# Reading a nanobody interface with HAUS augmin subunit 6

The starting design is a 126-residue nanobody that brings all three of its CDR loops, and a little framework, to the target. That target is a HAUS augmin-like complex subunit 6 N-terminal domain-containing protein from Mucorales, possibly just one domain of it.

Target sequence: MPTGALFISNLSLLGFDPIKHATGALSNIQFHEEMFTRNADNNKEFAATSHFLFQLLDRTRTRKTFRNCWPITDYRRHLREYRVAAYQWLHELLRQGCLVGQVVLRRSYFEDCRGERMNDIMASFSTHVLESIITREQHESGVLNATL

Starting nanobody: QVQLQESGGGLVAAGGSLRLSCAASGNVFGIFEAGWYRQAPGKERELVASITFSGRTNYADSVKGRFTISRDNAKNTVYLAMASLKPEDTAVYYCAAVLLRRRGGGRVLGGLGPYWGQGTQVTVSS

Here is the predicted structure of the unmutated complex.
Amino acid sequence: MPTGALFISNLSLLGFDPIKHATGALSNIQFHEEMFTRNADNNKEFAATSHFLFQLLDRTRTRKTFRNCWPITDYRRHLREYRVAAYQWLHELLRQGCLVGQVVLRRSYFEDCRGERMNDIMASFSTHVLESIITREQHESGVLNATL
Amino acid sequence: QVQLQESGGGLVAAGGSLRLSCAASGNVFGIFEAGWYRQAPGKERELVASITFSGRTNYADSVKGRFTISRDNAKNTVYLAMASLKPEDTAVYYCAAVLLRRRGGGRVLGGLGPYWGQGTQVTVSS
Repeated sequence: MPTGALFISNLSLLGFDPIKHATGALSNIQFHEEMFTRNADNNKEFAATSHFLFQLLDRTRTRKTFRNCWPITDYRRHLREYRVAAYQWLHELLRQGCLVGQVVLRRSYFEDCRGERMNDIMASFSTHVLESIITREQHESGVLNATL
Repeated sequence: QVQLQESGGGLVAAGGSLRLSCAASGNVFGIFEAGWYRQAPGKERELVASITFSGRTNYADSVKGRFTISRDNAKNTVYLAMASLKPEDTAVYYCAAVLLRRRGGGRVLGGLGPYWGQGTQVTVSS
């Protein structure tokens, strides 16, 4: 499955709704498999979808990490600050081995959030979030708990 | 009804190969995680191999380098490729999986299981 399609599928499974989760300055995002490849600037799409994912992963850390830029009301400054903080957290996840697949993470990819590299990053990130949520629900009964 | 069905077992000479399949059926969206277990006569059931949603794998020391677990998400199927089989690998092999489903009425994903298959016999002759 292409990573753009995987990302949309994961977000849909997690209950992402553009009308509910992309409001105010982030309204009218394009939520489809080409959302990071069709347009030159996708910073709104990245912010809306990644913030939703961060909240599911760790609500307390999300509030703390983005307290000075969320909600986005000063479009230029807040969205830039958001992307810097989001990149740092994603980089940490990559270093921890949480982002499986062919993920290359560079600051420059987050200048316009454009390209197939964004598809790869967001597919891997959404996969990690989905795994984290299901693992929390599968305490002690999962097949991965067996000692080898 | 949700079911796991193993297939691919049988009798094989030492040094031979087999591929086990575990297909999930019923009203499920997909496989979250899965594993292959085996139970030889007089022994406890042991985990042989496991695979996560993201594709990370883990193997028992006794099968590393000889067995490969894999998954096909489009078919809701997990595989165990077994090579260089030894008489010590003789056992009933069971598939276990946690499956994905939508929660009622919404898009919120929920895990279901683990479910177990009925088992498939693997016999490795000298």

Numbering runs sequentially along each chain and follows no antibody scheme. Every structure and binding outcome here comes from computation, with no experimental measurement behind it.

The binder's F32, F53 and L109 rest on a helical surface that includes the target's T127, L130, E131 and I134, while its F29 and L109 reach target L13. In CDR2, S54 and R56 pack against target V100 and make polar contacts with E131. The binder's E33, Y37, L47, T52 and N58 meet the target's C-terminal stretch, and its R103 forms a salt bridge with target E137.

Each step makes one substitution in the parent, meaning the best design so far.

## The CDR3 base and the E131 neighborhood

Q: Could P114I give the binder a tighter hold on the target?

A: No, the predicted hold is much looser. P114, late in CDR3, only grazes target V143. Isoleucine offers more hydrophobic surface but gives up the ring that restrains the backbone, and the variant finds no reliable placement on the target. The starting design remains the parent.

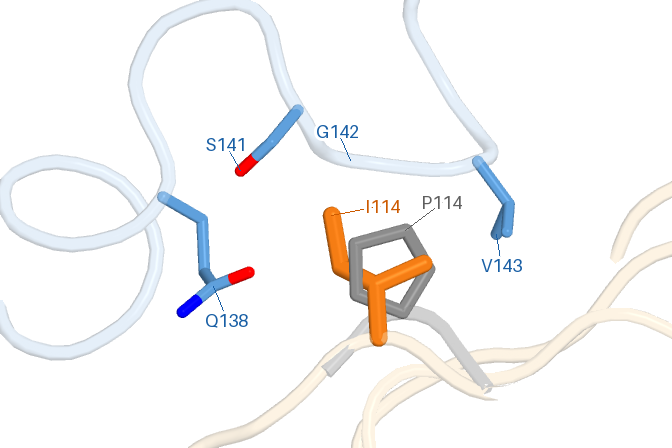
P114I laid onto the parent's pose near target Q138 and V143, with the old side chain gray, the new one orange and target residues blue. Each close-up shows one of several predicted models, with close polar atoms joined by dashes; the text follows the consensus of the predictions, so the two can differ.

Q: Does the S54N variant enhance binding?

A: No, it sharply reduces predicted binding. S54 in CDR2 packs against target V100 and hydrogen-bonds to E131. Asparagine can also donate hydrogen bonds, but the model cannot dock this variant with confidence. Perhaps the larger amide does not fit where the hydroxyl does.

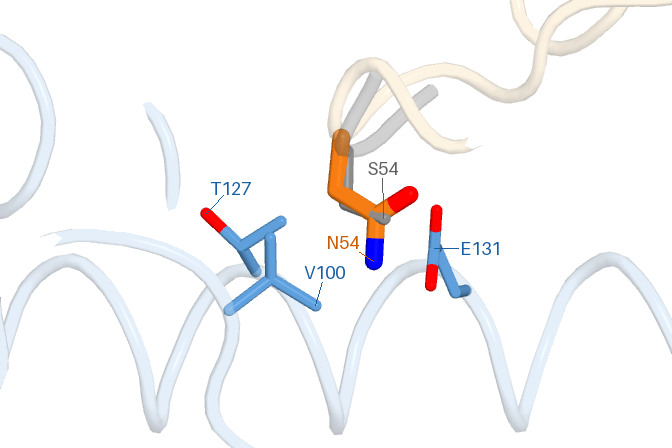
S54N laid onto the parent's pose beside target V100, T127 and E131.

Q: Does P114Y leave the binder better or worse off than the parent?

A: Far worse, by prediction. An aromatic ring could in principle build on proline's light touch with target V143, yet no dependable complex emerges. As with isoleucine, the loop may miss its backbone restraint.

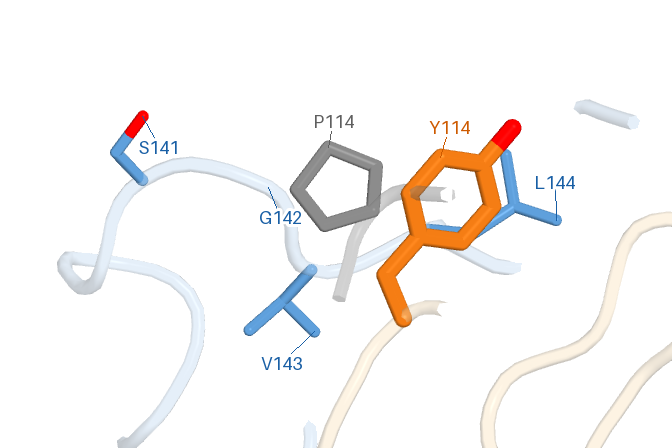
P114Y near target S141, G142, V143 and L144.

Q: If the binder carried F32Y, would its binding get stronger?

A: No, it is expected to weaken greatly. F32 in CDR1 lies against target E131 and I134. Tyrosine adds just a hydroxyl, but the binding arrangement becomes uncertain. One possible reason is that a polar tip is costly in a snug spot unless it finds a partner.

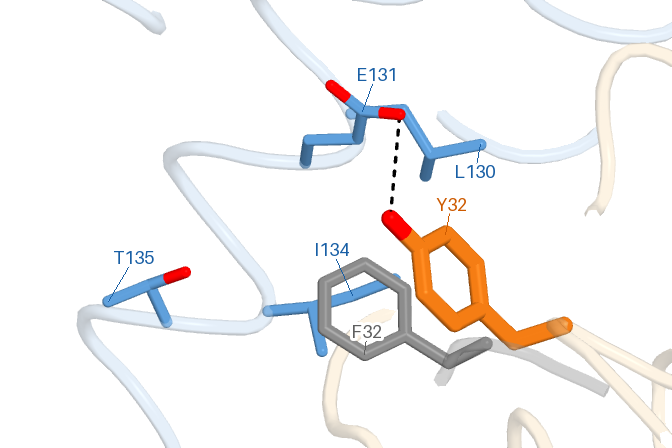
F32Y among target L130, E131, I134 and T135.

Q: So if I introduce P114Q, does binding go down?

A: Yes, it drops steeply in the model. Polar glutamine replaces the proline beside target V143 and again leaves no trustworthy pose. Aliphatic, aromatic and polar replacements all lose, which suggests that proline's compact, rigid shape matters more than its faint contact.

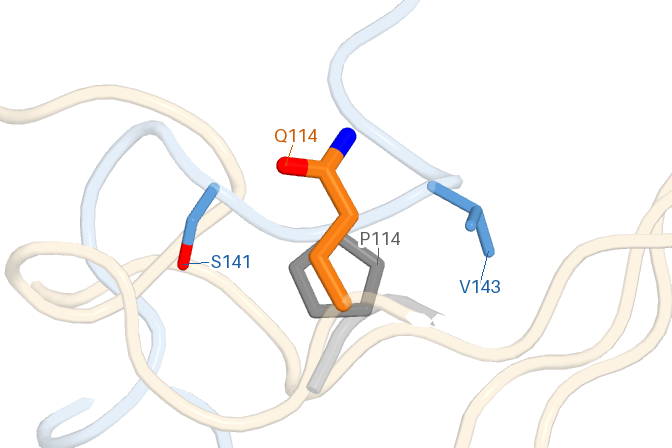
P114Q laid onto the parent's pose near target S141 and V143.

Q: What is the net effect of changing the parent by G113L?

A: A large net loss in computed binding. G113 in CDR3 has no lasting contact with the target, and the leucine variant cannot be placed reliably, so contacts do not explain the result. Glycine may permit a bend that leucine resists.

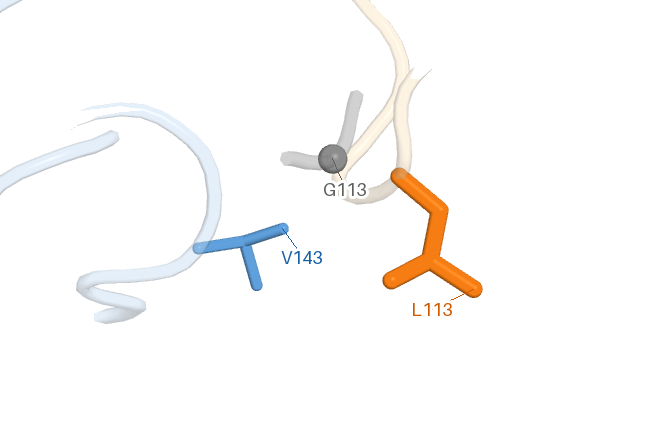
G113L near target V143.

## Around the target's L13 and L130

Q: Could F29G tighten the binder's hold?

A: No, the modelled hold is looser. F29 in CDR1 packs against target L13. Glycine removes that ring and makes the loop more flexible, and either change could account for the uncertain docking that follows.

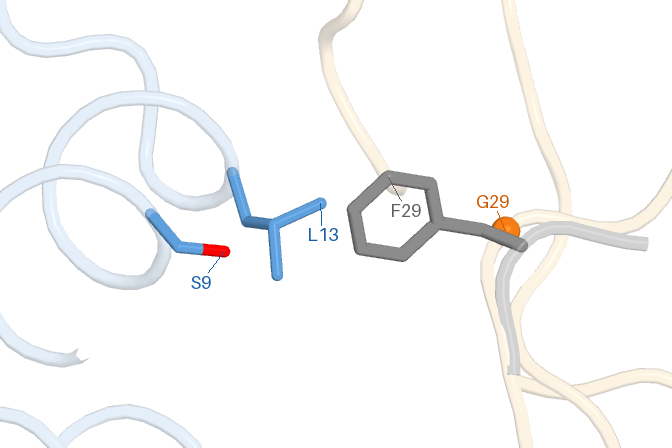
F29G beside target S9 and L13.

Q: Does the S54P variant enhance binding?

A: No, predicted binding falls a long way. Proline has neither a hydroxyl nor a backbone NH to offer target E131, and it constrains CDR2 beside target V100. No convincing pose results. Taken with S54N, this points to a need for a small hydrogen-bond donor.

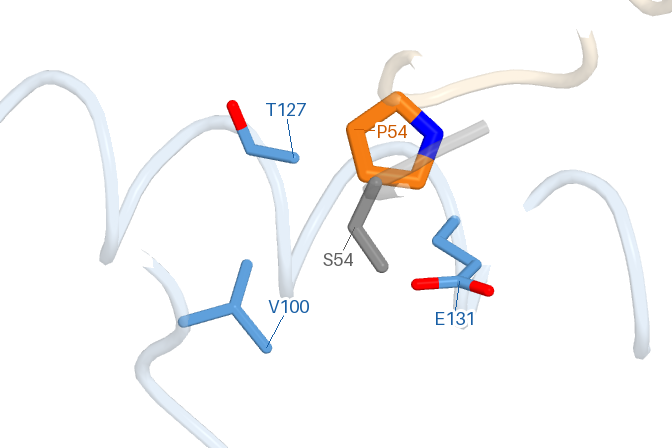
S54P beside target V100, T127 and E131.

Q: Is binding better or worse with R107V than in the parent?

A: Much worse, according to the model. R107 in CDR3 only brushes target L13, L14 and G15. Valine might seem a natural partner for leucines, but the variant has no well-defined position on the target. Such slight contacts do not explain so large a loss.

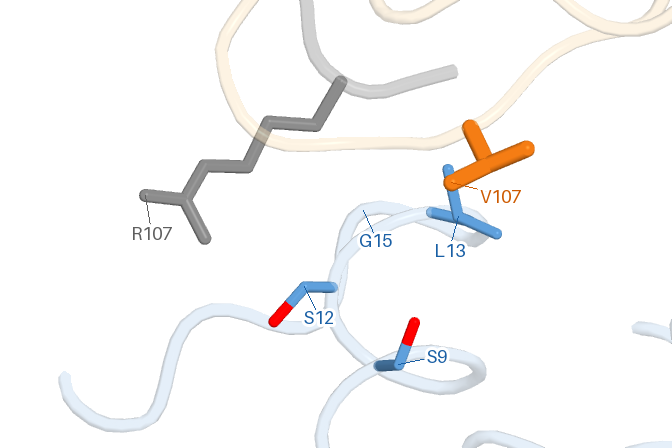
R107V laid onto the parent's pose near target S12, L13 and G15.

Q: If the binder carried F53R, would it bind more strongly?

A: No, it is predicted to weaken considerably. F53 in CDR2 packs across target T127, L130 and E131, and its backbone hydrogen-bonds to E131. Arginine could pair with that glutamate, but no credible complex forms. A flexible, charged chain is probably a poor stand-in for the flat ring.

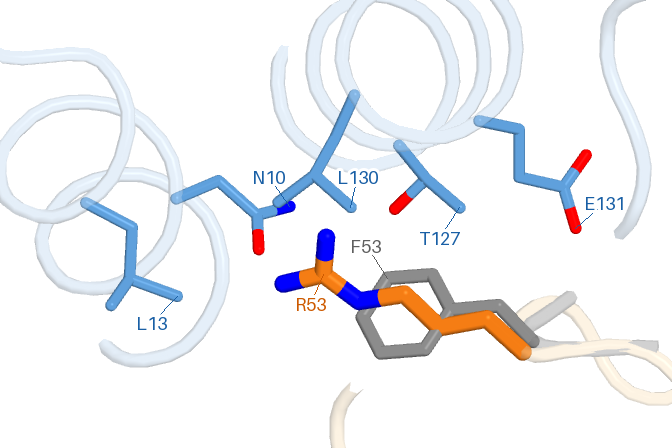
F53R laid onto the parent's pose near target T127, L130 and E131.

Q: And if I introduce F53L, does binding go down?

A: Yes, computed binding drops, though less severely than with arginine. Leucine keeps a hydrophobic side chain at the position facing target T127 and L130, yet its pose is also unreliable. Hydrophobicity seems to supply part of what this site needs, and the ring's breadth the rest.

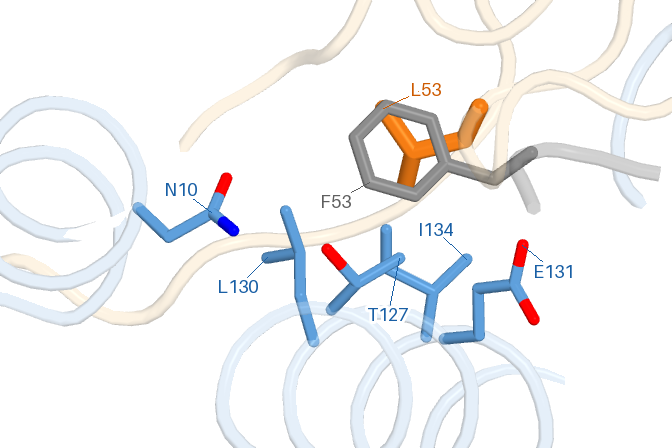
F53L near target T127, L130, E131 and I134.

## The target's Q138 and C-terminal stretch

Q: What is the net effect of E33M on binding?

A: A heavy predicted loss. E33 in CDR1 hydrogen-bonds to the backbone of target V143 and packs against V143 and L144. Methionine has similar reach but lacks the carboxylate, which may be why the model cannot settle on a complex. The parent is still the starting design.

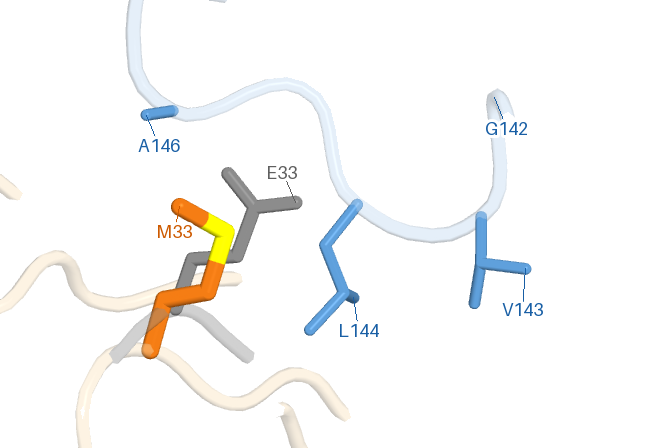
E33M near target G142, V143, L144 and A146.

Q: Could L112S give the binder a tighter hold?

A: Yes, a tighter hold is predicted. L112 in CDR3 makes only glancing contact with target Q138. The serine makes no persistent contact at all, and the binder shifts its pose. The gain therefore looks indirect: shedding an underused hydrophobic side chain may let the loop settle differently. L112S carries forward as the new parent.

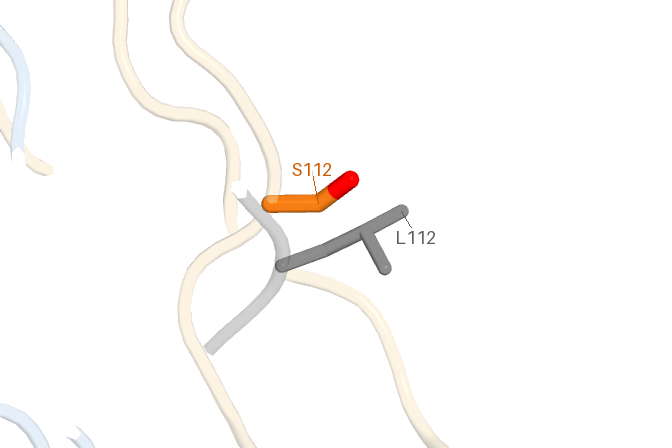
L112S, with no target residue close enough to be drawn.

Q: Does adding G35E enhance binding?

A: No, it greatly reduces modelled binding. G35, at the end of CDR1, just reaches target L148. Glutamate brings bulk and charge next to that hydrophobic residue, a plausible reason why the variant has no dependable pose. The L112S design remains the parent.

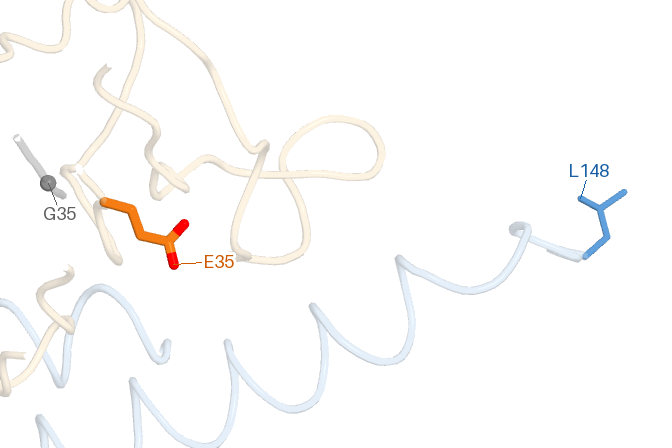
G35E beside target L148.

Q: Does G111S leave binding better or worse than in the parent?

A: Better, by prediction. G111 in CDR3 skims target I134 and Q138, whereas serine forms a hydrogen bond with Q138. Elsewhere, the binder's F29 stops packing against target L13. The new bond, made with little added bulk, may outweigh that loss. G111S is kept alongside L112S.

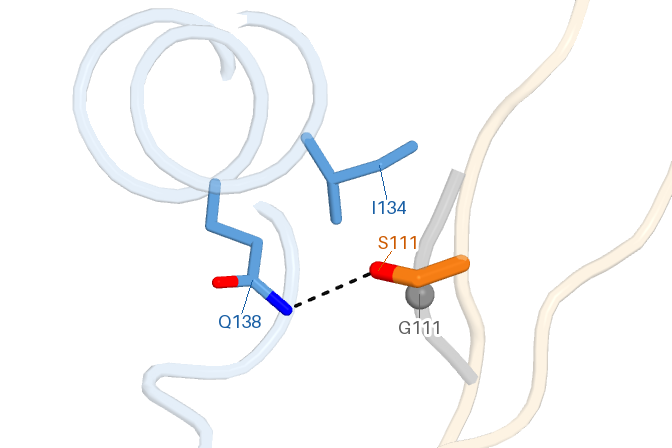
G111S beside target I134 and Q138.

## The resulting complex

The best design overall carries G111S and L112S. It is predicted to bind far better than the start, though its modelled interface is only moderately confident.

Final nanobody: QVQLQESGGGLVAAGGSLRLSCAASGNVFGIFEAGWYRQAPGKERELVASITFSGRTNYADSVKGRFTISRDNAKNTVYLAMASLKPEDTAVYYCAAVLLRRRGGGRVLGSSGPYWGQGTQVTVSS

Contacts differ well beyond those two positions. The binder's E33 and Y37 now pack against target L148 instead of bonding to V143, and the starting salt bridges are absent. In CDR3, L100 joins L109 on target L130 and I134, while R102 packs against target L13 and hydrogen-bonds to the backbone of S12 and L13.

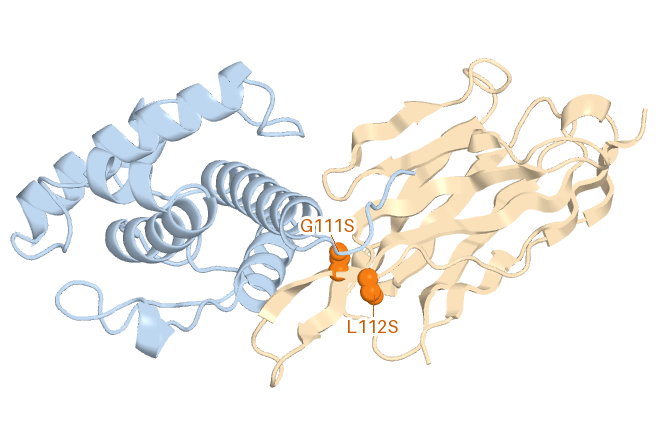
The whole final complex, with the target pale blue, the binder pale orange and side chains that differ from the start as orange spheres.

## What this target wants from a binder

The predictions favor hydrophobic cover over the target's helical T127, L130, E131 and I134. Phenylalanines at binder positions 32 and 53 provide it, with leucines at 100 and 109, although those leucines were never varied. Small hydroxyl side chains suit the polar partners: binder S54 for target E131, and binder S111 for target Q138. The binder's R56 and R102, also untested, add bonds to the target's backbone.

Away from that core, the predictions favor serine over leucine at binder position 112, and keeping E33, G35, R107, G113 and P114. They argue against stripping the ring from F29, adding a hydroxyl to F32, replacing F53 with leucine or arginine, enlarging S54, or putting a bulky charged residue at position 35 beside target L148. A binder residue with little target contact is not necessarily free to change, since it may be shaping the loop that does the binding.